# An antibody Fv against a winged helix-turn-helix transcriptional regulator

Target, a winged helix-turn-helix transcriptional regulator from Puniceicoccales (possibly one domain of it): MEHLTIDEEDLARCLWTIGDVTRLRILELLPGSPDCSEGKNVSQIADELDLKQSTVSNHLARMRTLGIVRHTKQCRDVYYWIDPERAEQIEAQLRKALKLG

Starting Fv, numbered sequentially along each chain (H: heavy, L: light; target residues have no prefix): VH: QVQLVQSGAEVKETGESLNISCKVSGNSFTDYWISWVRQMPGNGLEWMGRIYPDNSKTNYRPSFQGHVTISADKSTSTAYLQWRSLKASDTAMYYCAREIDLGPGDEIANLSFEIWGQGTMVTVSS VL: EIVMTQSPLTLPVTPGAPASISCRSSQSKVDSSAGDFLDWYLQKPGQSPQLLIYLVFFRASGVPDRFSGSGSGTDFTLKISRVEAEDVGVYYCMQHFDGYDFGQGTRLEIK

A model of the two together, with the target as the first chain:
């Protein structure tokens, strides 16, 4: 199927969520796969960004609500990563909305 | 389906102790925060504190710290709100609430209250 | 502790008419992401509170699409496009970025 249907409410919520400086800084630290050697937990993210752990955890939870970020318990800790399938879906919808393909 | 069932109404006198309960059924109990929310007669809602039953970690609103104790019993999937010595100002409706389900193991986040108990009315006379 | 101020405190509405409830946070930080953690709860007469809208604009399960949330920073709005008799009750906003703080409530009434 060559036509991608845009879910405008979902796309708007995702862009609104991603369009935050703190959440973008968190995303820069996360891998695109569930690998405990590259993943980060809340404590590591908080330390790198000089934020409270509760602040980081809340931002991660908001991104988890939309499926942008996922978590898993590996290597005795909870690690976070960007879901690449969800990221590709968002990018494809945005490209269509902007008339880029 | 997850349900929160609270203990029945209580009529007490000042200075008495009290323990009210919130039983969680349906899903895992240990990996989700349970909060207690107070509603004084004719007034709005006030968050009191919460417990993460897996490790018994608690957070309290400072005004309730030391006045109430929140605890949990994993074997019965029950959270508790306890007073050592009731005050007349403790007369209120008390709700328990369970956080929205974004997967287990998030003991740090402050999540929305998706599921609520039916409430426990506590009346304290002088 | 963050003070959440709702207006109006009482909102009489003709059935079928739209309604709008405002919630303002005392949190004055420039960090707009702090405001992203705002919920709306409804307490119908004689009932427990129920989650209506979470994280500003997500409708909870079973909530009709005539309810919508919006806002950012320190100012938030709950809208009901067409008020029905079953919507009577008290509406509370709640911030949960840092602790948990409810607004004082807005009583929606049919006139």
């Amino acid at each position: 199927m060559e036509h991608l249907t845009i879910d405008e409410e979902d796309l708007a919520r995702c862009l609104w969520t991603i369009g935050d400086v703190t959440r973008l800084r968190i995303l820069e630290l996360l891998p695109g796969s569930p690998d405990c050697s590259e993943g980060k937990n809340v404590s590591q993210i908080a330390d790198e960004l000089d934020l409270k752990q509760s602040t980081v955890s809340n931002h991660l939870a908001r991104m988890r609500t939309l499926g942008i970020v996922r978590h898993t318990k590996q290597c005795r800790d909870v690690y976070y990563w960007i879901d690449p399938e969800r990221a590709e879906q968002i990018e494809a919808q945005l490209r269509k909305a902007l008339k880029l393909g | 389906q997850v349900q929160l069932v609270q203990s029945g109404a209580e009529v007490k006198e000042t200075g008495e102790s009290l323990n009210i309960s919130c039983k969680v059924s349906g899903n895992s109990f240990t990996d989700y925060w349970i909060s207690w929310v107070r509603q004084m007669p004719g007034n709005g809602l006030e968050w009191m504190g919460r417990i993460y039953p897996d490790n018994s970690k608690t957070n309290y609103r400072p005004s309730f710290q030391g006045h109430v104790t929140i605890s949990a019993d994993k074997s019965t999937s029950t959270a508790y709100l306890q007073w050592r010595s009731l005050k007349a100002s403790d007369t209120a409706m008390y709700y328990c609430a369970r956080e929205i389900d974004l997967g287990p193991g998030d003991e740090i986040a402050n999540l929305s209250f998706e599921i609520w108990g039916q409430g426990t009315m506590v009346t304290v006379s002088s | 502790e963050i003070v959440m101020t709702q207006s109006p405190l009482t909102l009489p509405v003709t059935p079928g008419a739209p309604a709008s409830i405002s919630c303002r946070s005392s949190q004055s930080k420039v960090d707009s992401s702090a405001g992203d953690f705002l919920d709306w709860y409804l307490q119908k007469p004689g009932q427990s509170p129920q989650l209506l809208i979470y994280l500003v604009f997500f409708r909870a399960s079973g909530v009709p699409d005539r309810f919508s949330g919006s806002g950012s920073g320190t100012d938030f709005t709950l809208k009901i496009s067409r008020v029905e008799a079953e919507d009577v009750g008290v509406y509370y906003c709640m911030q949960h970025f840092d602790g948990y703080d409810f607004g004082q409530g807005t009583r929606l009434e049919i006139k």

None of these binders was made or assayed; all structures and effects on binding are predictions.

## CDR-H3 and the light-chain loops

The first design combined H:L102→V, L:F37→I, L:L55→G and L:D98→E, and was a poorer predicted binder than the starting Fv, the initial reference. H:V102 kept the backbone hydrogen bond to R64 but lost contact with A61. L:F37 had rested on N58, H59 and R62, and L:L55 on R62 and T65; their smaller replacements hardly reached the target. Position L:98 contributed little either way. The binder shifted, plausibly because so much packing had been removed.

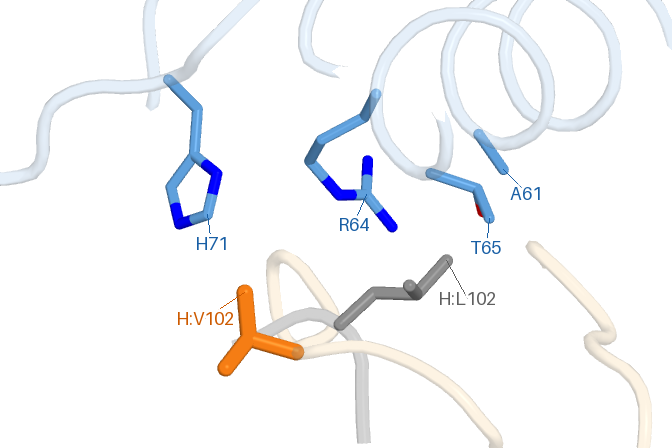
H:L102→V near A61, R64, T65 and H71, with the old side chain gray, the new one orange and target residues blue. Throughout, dashed lines are the polar contacts of just the one model drawn; only those that persist from model to model count as bonds in the text.

With H:L102→V, H:D106→E, L:D36→K and L:F37→L, the modelled interface deteriorated sharply, and no reliable binding arrangement emerged. H:D106 had formed a salt bridge with R64, and L:D36 with R23. A lysine facing R23 and R62 could be repelled, although any of the mutations may have contributed.

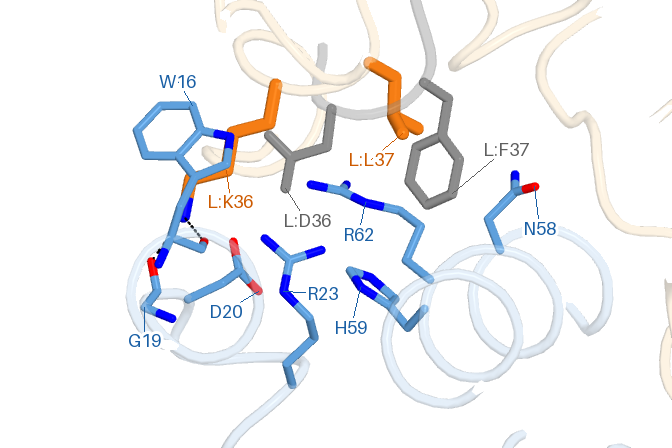
L:D36→K and L:F37→L beside W16, D20, R23, N58, H59 and R62.

L:F97→W alone left predicted binding about the same. The larger CDR-L3 ring added packing against N58 to that with T55 and H59, but H:L102 lost A61, perhaps offsetting the gain. The starting Fv remained the reference.

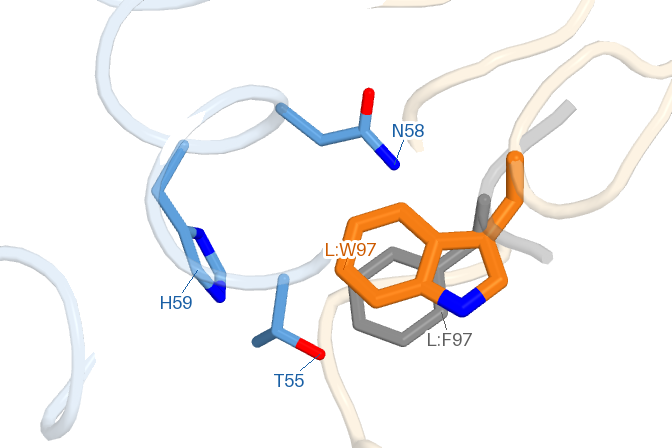
L:F97→W next to T55, N58 and H59.

Next came H:I100→L, H:P104→G, H:I108→F and L:F58→D, together favored by the calculation. In CDR-L2, L:F58 had lain against R13, T65 and L66; aspartate instead formed salt bridges with R13 and R62, a natural match for these arginines. H:L100 grazed T65, H:G104 preserved the backbone hydrogen bond to H71, and H:F108 held V42 and Q53 while giving up S54 and S57. Elsewhere, H:L102 gained packing against R64 and T65, and L:R59 paired with E9. No single mutation could be credited, and all four entered the new reference.

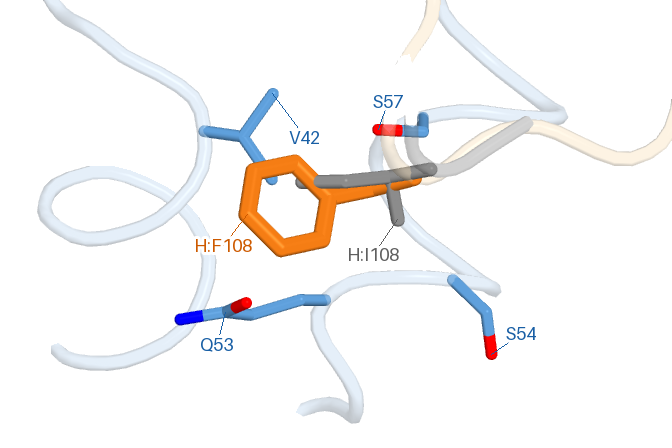
H:I108→F among V42, Q53, S54 and S57.

## CDR-L1, CDR-L3 and the tip of CDR-H3

H:G104→P, H:F108→G, L:D31→S and L:D36→A were strongly disfavored by the calculation, which could not place the binder with confidence. Replacing L:D31 removed a like charge near D20, but glycine could not supply the packing of H:F108, nor alanine the links of L:D36 to W16 and R23. Those losses may have outweighed any relief.

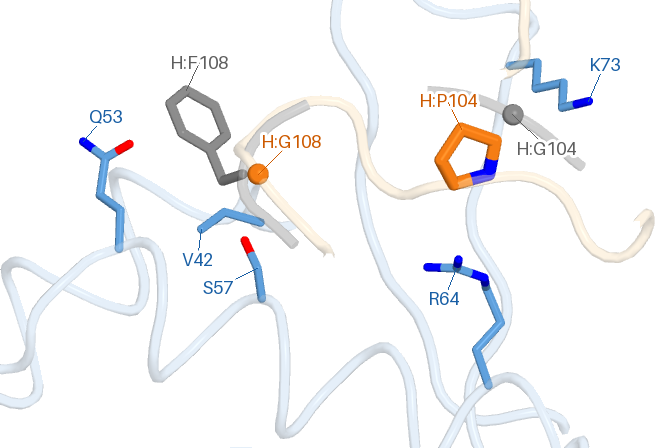
H:F108→G and H:G104→P with V42, Q53, S57, R64 and K73.

A design carrying H:L102→D, H:D106→Y, L:D58→P and L:F97→L was a much poorer predicted binder. The salt bridges from H:D106 to R64 and from L:D58 to R13 and R62 disappeared. H:D102 and L:L97 only brushed the target where their predecessors had been well seated, and the binder moved. Charge pairing and packing thus suffered together.

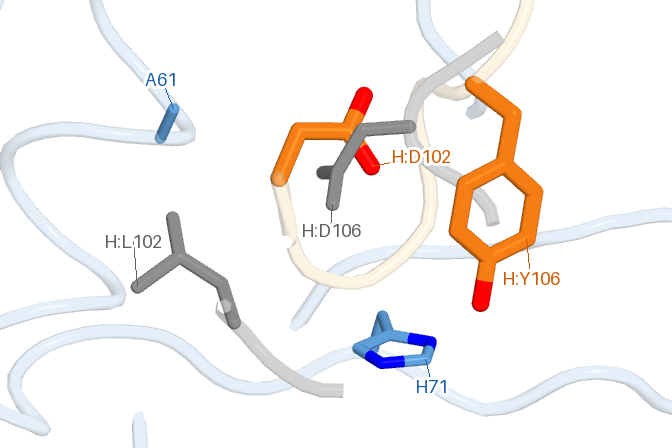
H:L102→D and H:D106→Y near A61 and H71, with the old binder overlaid on the new pose.

The single mutation L:H96→A made the modelled interface deteriorate greatly. The histidine had only skimmed N58, and alanine even gained a backbone hydrogen bond to it, so local contacts did not explain the result. Since H:A109 lost S57, L:F37 lost R62 and L:R59 lost E9, the histidine may have supported the surrounding loops.

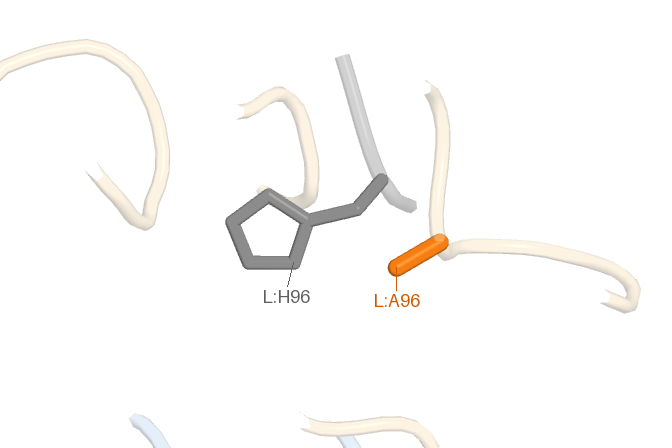
L:H96→A, with no target residue near enough to draw.

The calculation also heavily disfavored H:G104→S, H:G105→E, L:S32→M and L:L55→S. H:S104 lacked the backbone hydrogen bond to H71, H:E105 found no lasting partner, L:M32 gave up serine's hydrogen bond to D20, and L:S55 kept R62 but not T65. H:L102 also lost its packing, suggesting that replacing the flexible glycines reshaped CDR-H3.

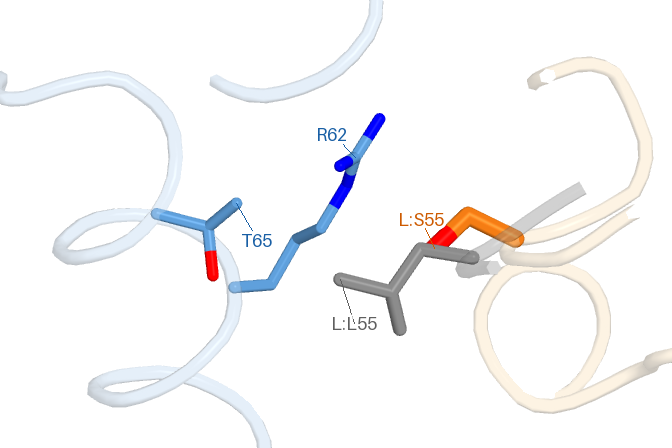
L:L55→S beside R62 and T65.

H:L102→F, H:D106→A, H:A109→S and L:S32→Y gave a far poorer predicted binder, with no dependable model of the complex. Alanine could not maintain the salt bridge to R64. The other mutations added bulk where H:L102 had met A61, R64 and T65, H:A109 had met S57, and L:S32 had met D20, so crowding was also possible.

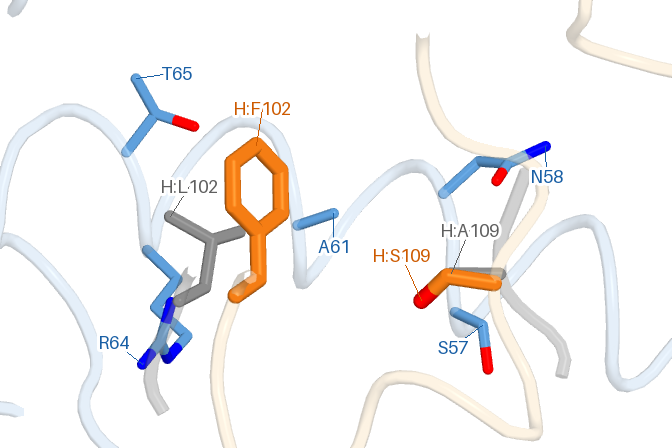
H:L102→F and H:A109→S near S57, N58, A61, R64 and T65.

L:F97→W was then tried on the current reference, and the modelled interface improved. Here phenylalanine covered T55 and N58; tryptophan extended to H59 while keeping the backbone hydrogen bond to N58. L:D36 also gained a salt bridge with R62. Unlike before, H:L102 held on to A61, which may explain why the same mutation fared differently. This design became the reference.

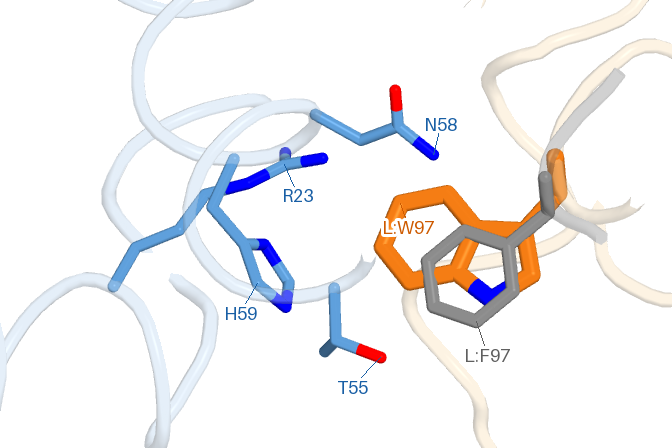
L:F97→W with R23, T55, N58 and H59.

## The target helix from Q53 to L66, and CDR-L2

Combining H:L102→I, H:A109→T, L:D36→Y and L:W97→F was strongly disfavored by the calculation. H:I102 no longer reached A61, while H:T109 met A61 in place of S57. L:Y36 lacked the salt bridges to R23 and R62, and L:F97 only skirted N58. H:N110 lost its backbone hydrogen bond to N58 as well, suggesting a looser fit along the helix.

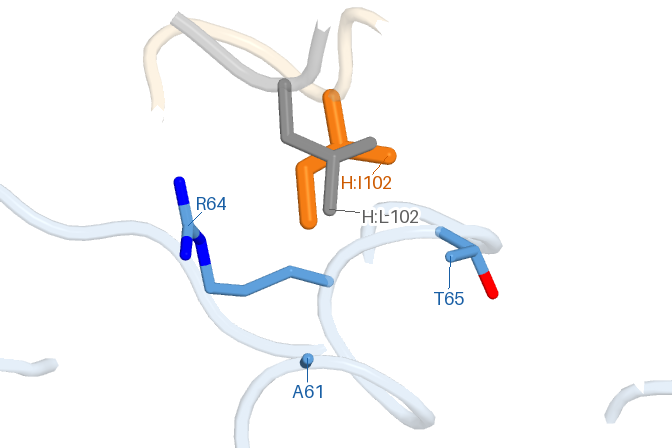
H:L102→I beside A61, R64 and T65.

The modelled interface deteriorated markedly with H:F108→L, H:A109→E, L:D36→S and L:L55→I. H:E109 traded the S57 contacts for a salt bridge with R64, but H:D106 lost its own, so the arginine merely changed partners. H:L108 retained only V42, L:S36 made no stable contact, and L:I55 drew back from R62 and T65 as the binder repositioned.

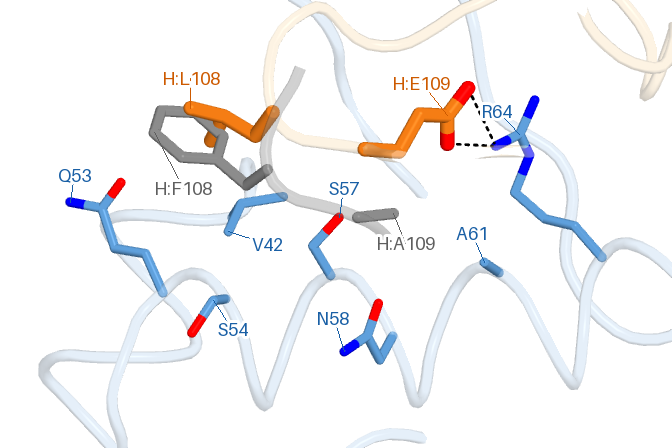
H:A109→E and H:F108→L among V42, Q53, S54, S57, N58, A61 and R64.

H:L102→F, H:F108→I, L:D58→S and L:R59→W likewise produced a much poorer predicted binder. H:F102 lay against R64 and H71, abandoning A61 and T65, and H:I108 exchanged V42 and Q53 for S54. L:W59 leaned on R13 where arginine had been in slight contact with E9. That new packing apparently could not make up for losses that included the L:D58 salt bridges.

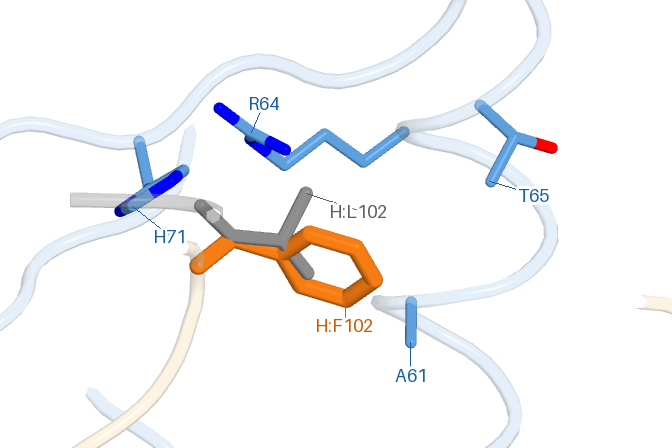
H:L102→F near A61, R64, T65 and H71, with the old binder overlaid on the new pose.

On its own, H:L102→D was heavily disfavored by the calculation. Aspartate gained a salt bridge with K73 and a backbone hydrogen bond to H71, but surrendered leucine's packing against A61, R64 and T65. The H:D106 bridge to R64 and the H:N110 bond to N58 also broke. This site appeared to need a fitted nonpolar side chain more than another charge pair.

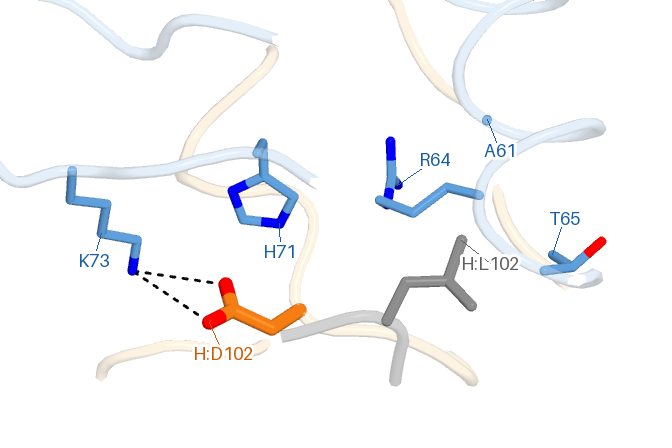
H:L102→D with A61, R64, T65, H71 and K73.

L:V56→L gave a better predicted binder and became the reference. Valine had made no persistent target contact, whereas the longer leucine reached W16. Covering that aromatic ring probably outweighed the lost contacts of H:F108 with Q53 and L:S33 with D20.

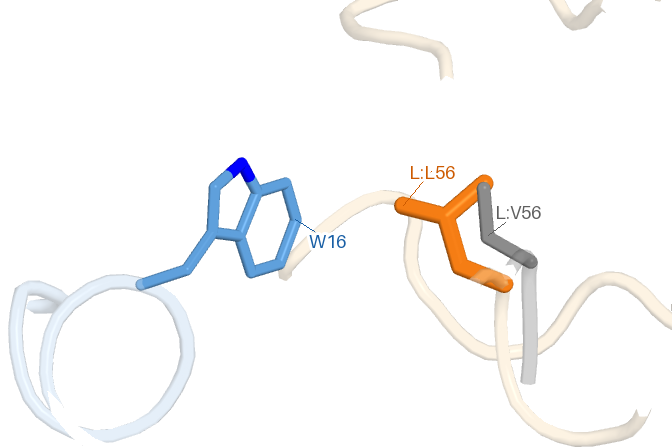
L:V56→L beside W16.

## The whole interface

That design was the best overall, a far better predicted binder than the starting Fv, with a confidently modelled interface. It carried H:I100→L, H:P104→G, H:I108→F, L:V56→L, L:F58→D and L:F97→W.

Its sequence: VH: QVQLVQSGAEVKETGESLNISCKVSGNSFTDYWISWVRQMPGNGLEWMGRIYPDNSKTNYRPSFQGHVTISADKSTSTAYLQWRSLKASDTAMYYCARELDLGGGDEFANLSFEIWGQGTMVTVSS VL: EIVMTQSPLTLPVTPGAPASISCRSSQSKVDSSAGDFLDWYLQKPGQSPQLLIYLLFDRASGVPDRFSGSGSGTDFTLKISRVEAEDVGVYYCMQHWDGYDFGQGTRLEIK

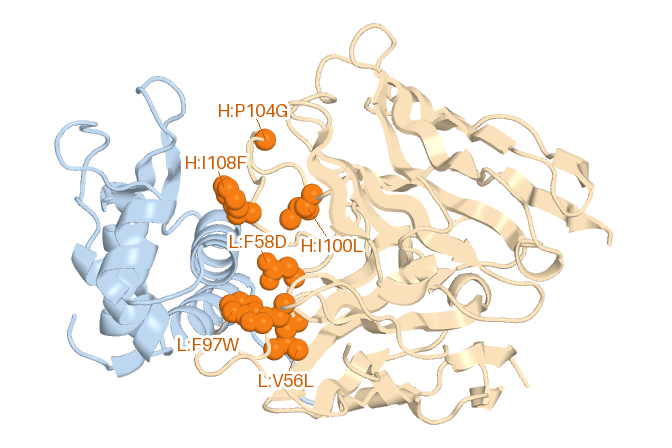
The final complex, with the target pale blue, the binder pale orange and the mutated side chains as orange spheres.

The predictions favored acidic side chains facing the target's arginines: L:D36 at R23 and R62, L:D58 at R13 and R62, and H:D106 at R64. In the final model, L:R59 also paired with E9, and H:D31 with K73.

Alongside these charges, the predictions favored close nonpolar packing: leucine at H:102 against A61, R64 and T65, leucine at L:55 against R62 and T65, and L:L56 with L:F57 against W16. Aromatic rings suited the N58 region, at L:F37 and L:W97, although tryptophan helped only after other mutations. Small H:A109 fitted against S57, beside the backbone hydrogen bond from H:N110 to N58.

The clearest mutations to avoid were H:L102→D and L:H96→A, each strongly disfavored alone. Designs that removed the arginine-facing aspartates, replaced L:F37 or L:L55, or enlarged H:A109 were also predicted to bind less well, but those mutations came in groups, leaving their individual costs uncertain.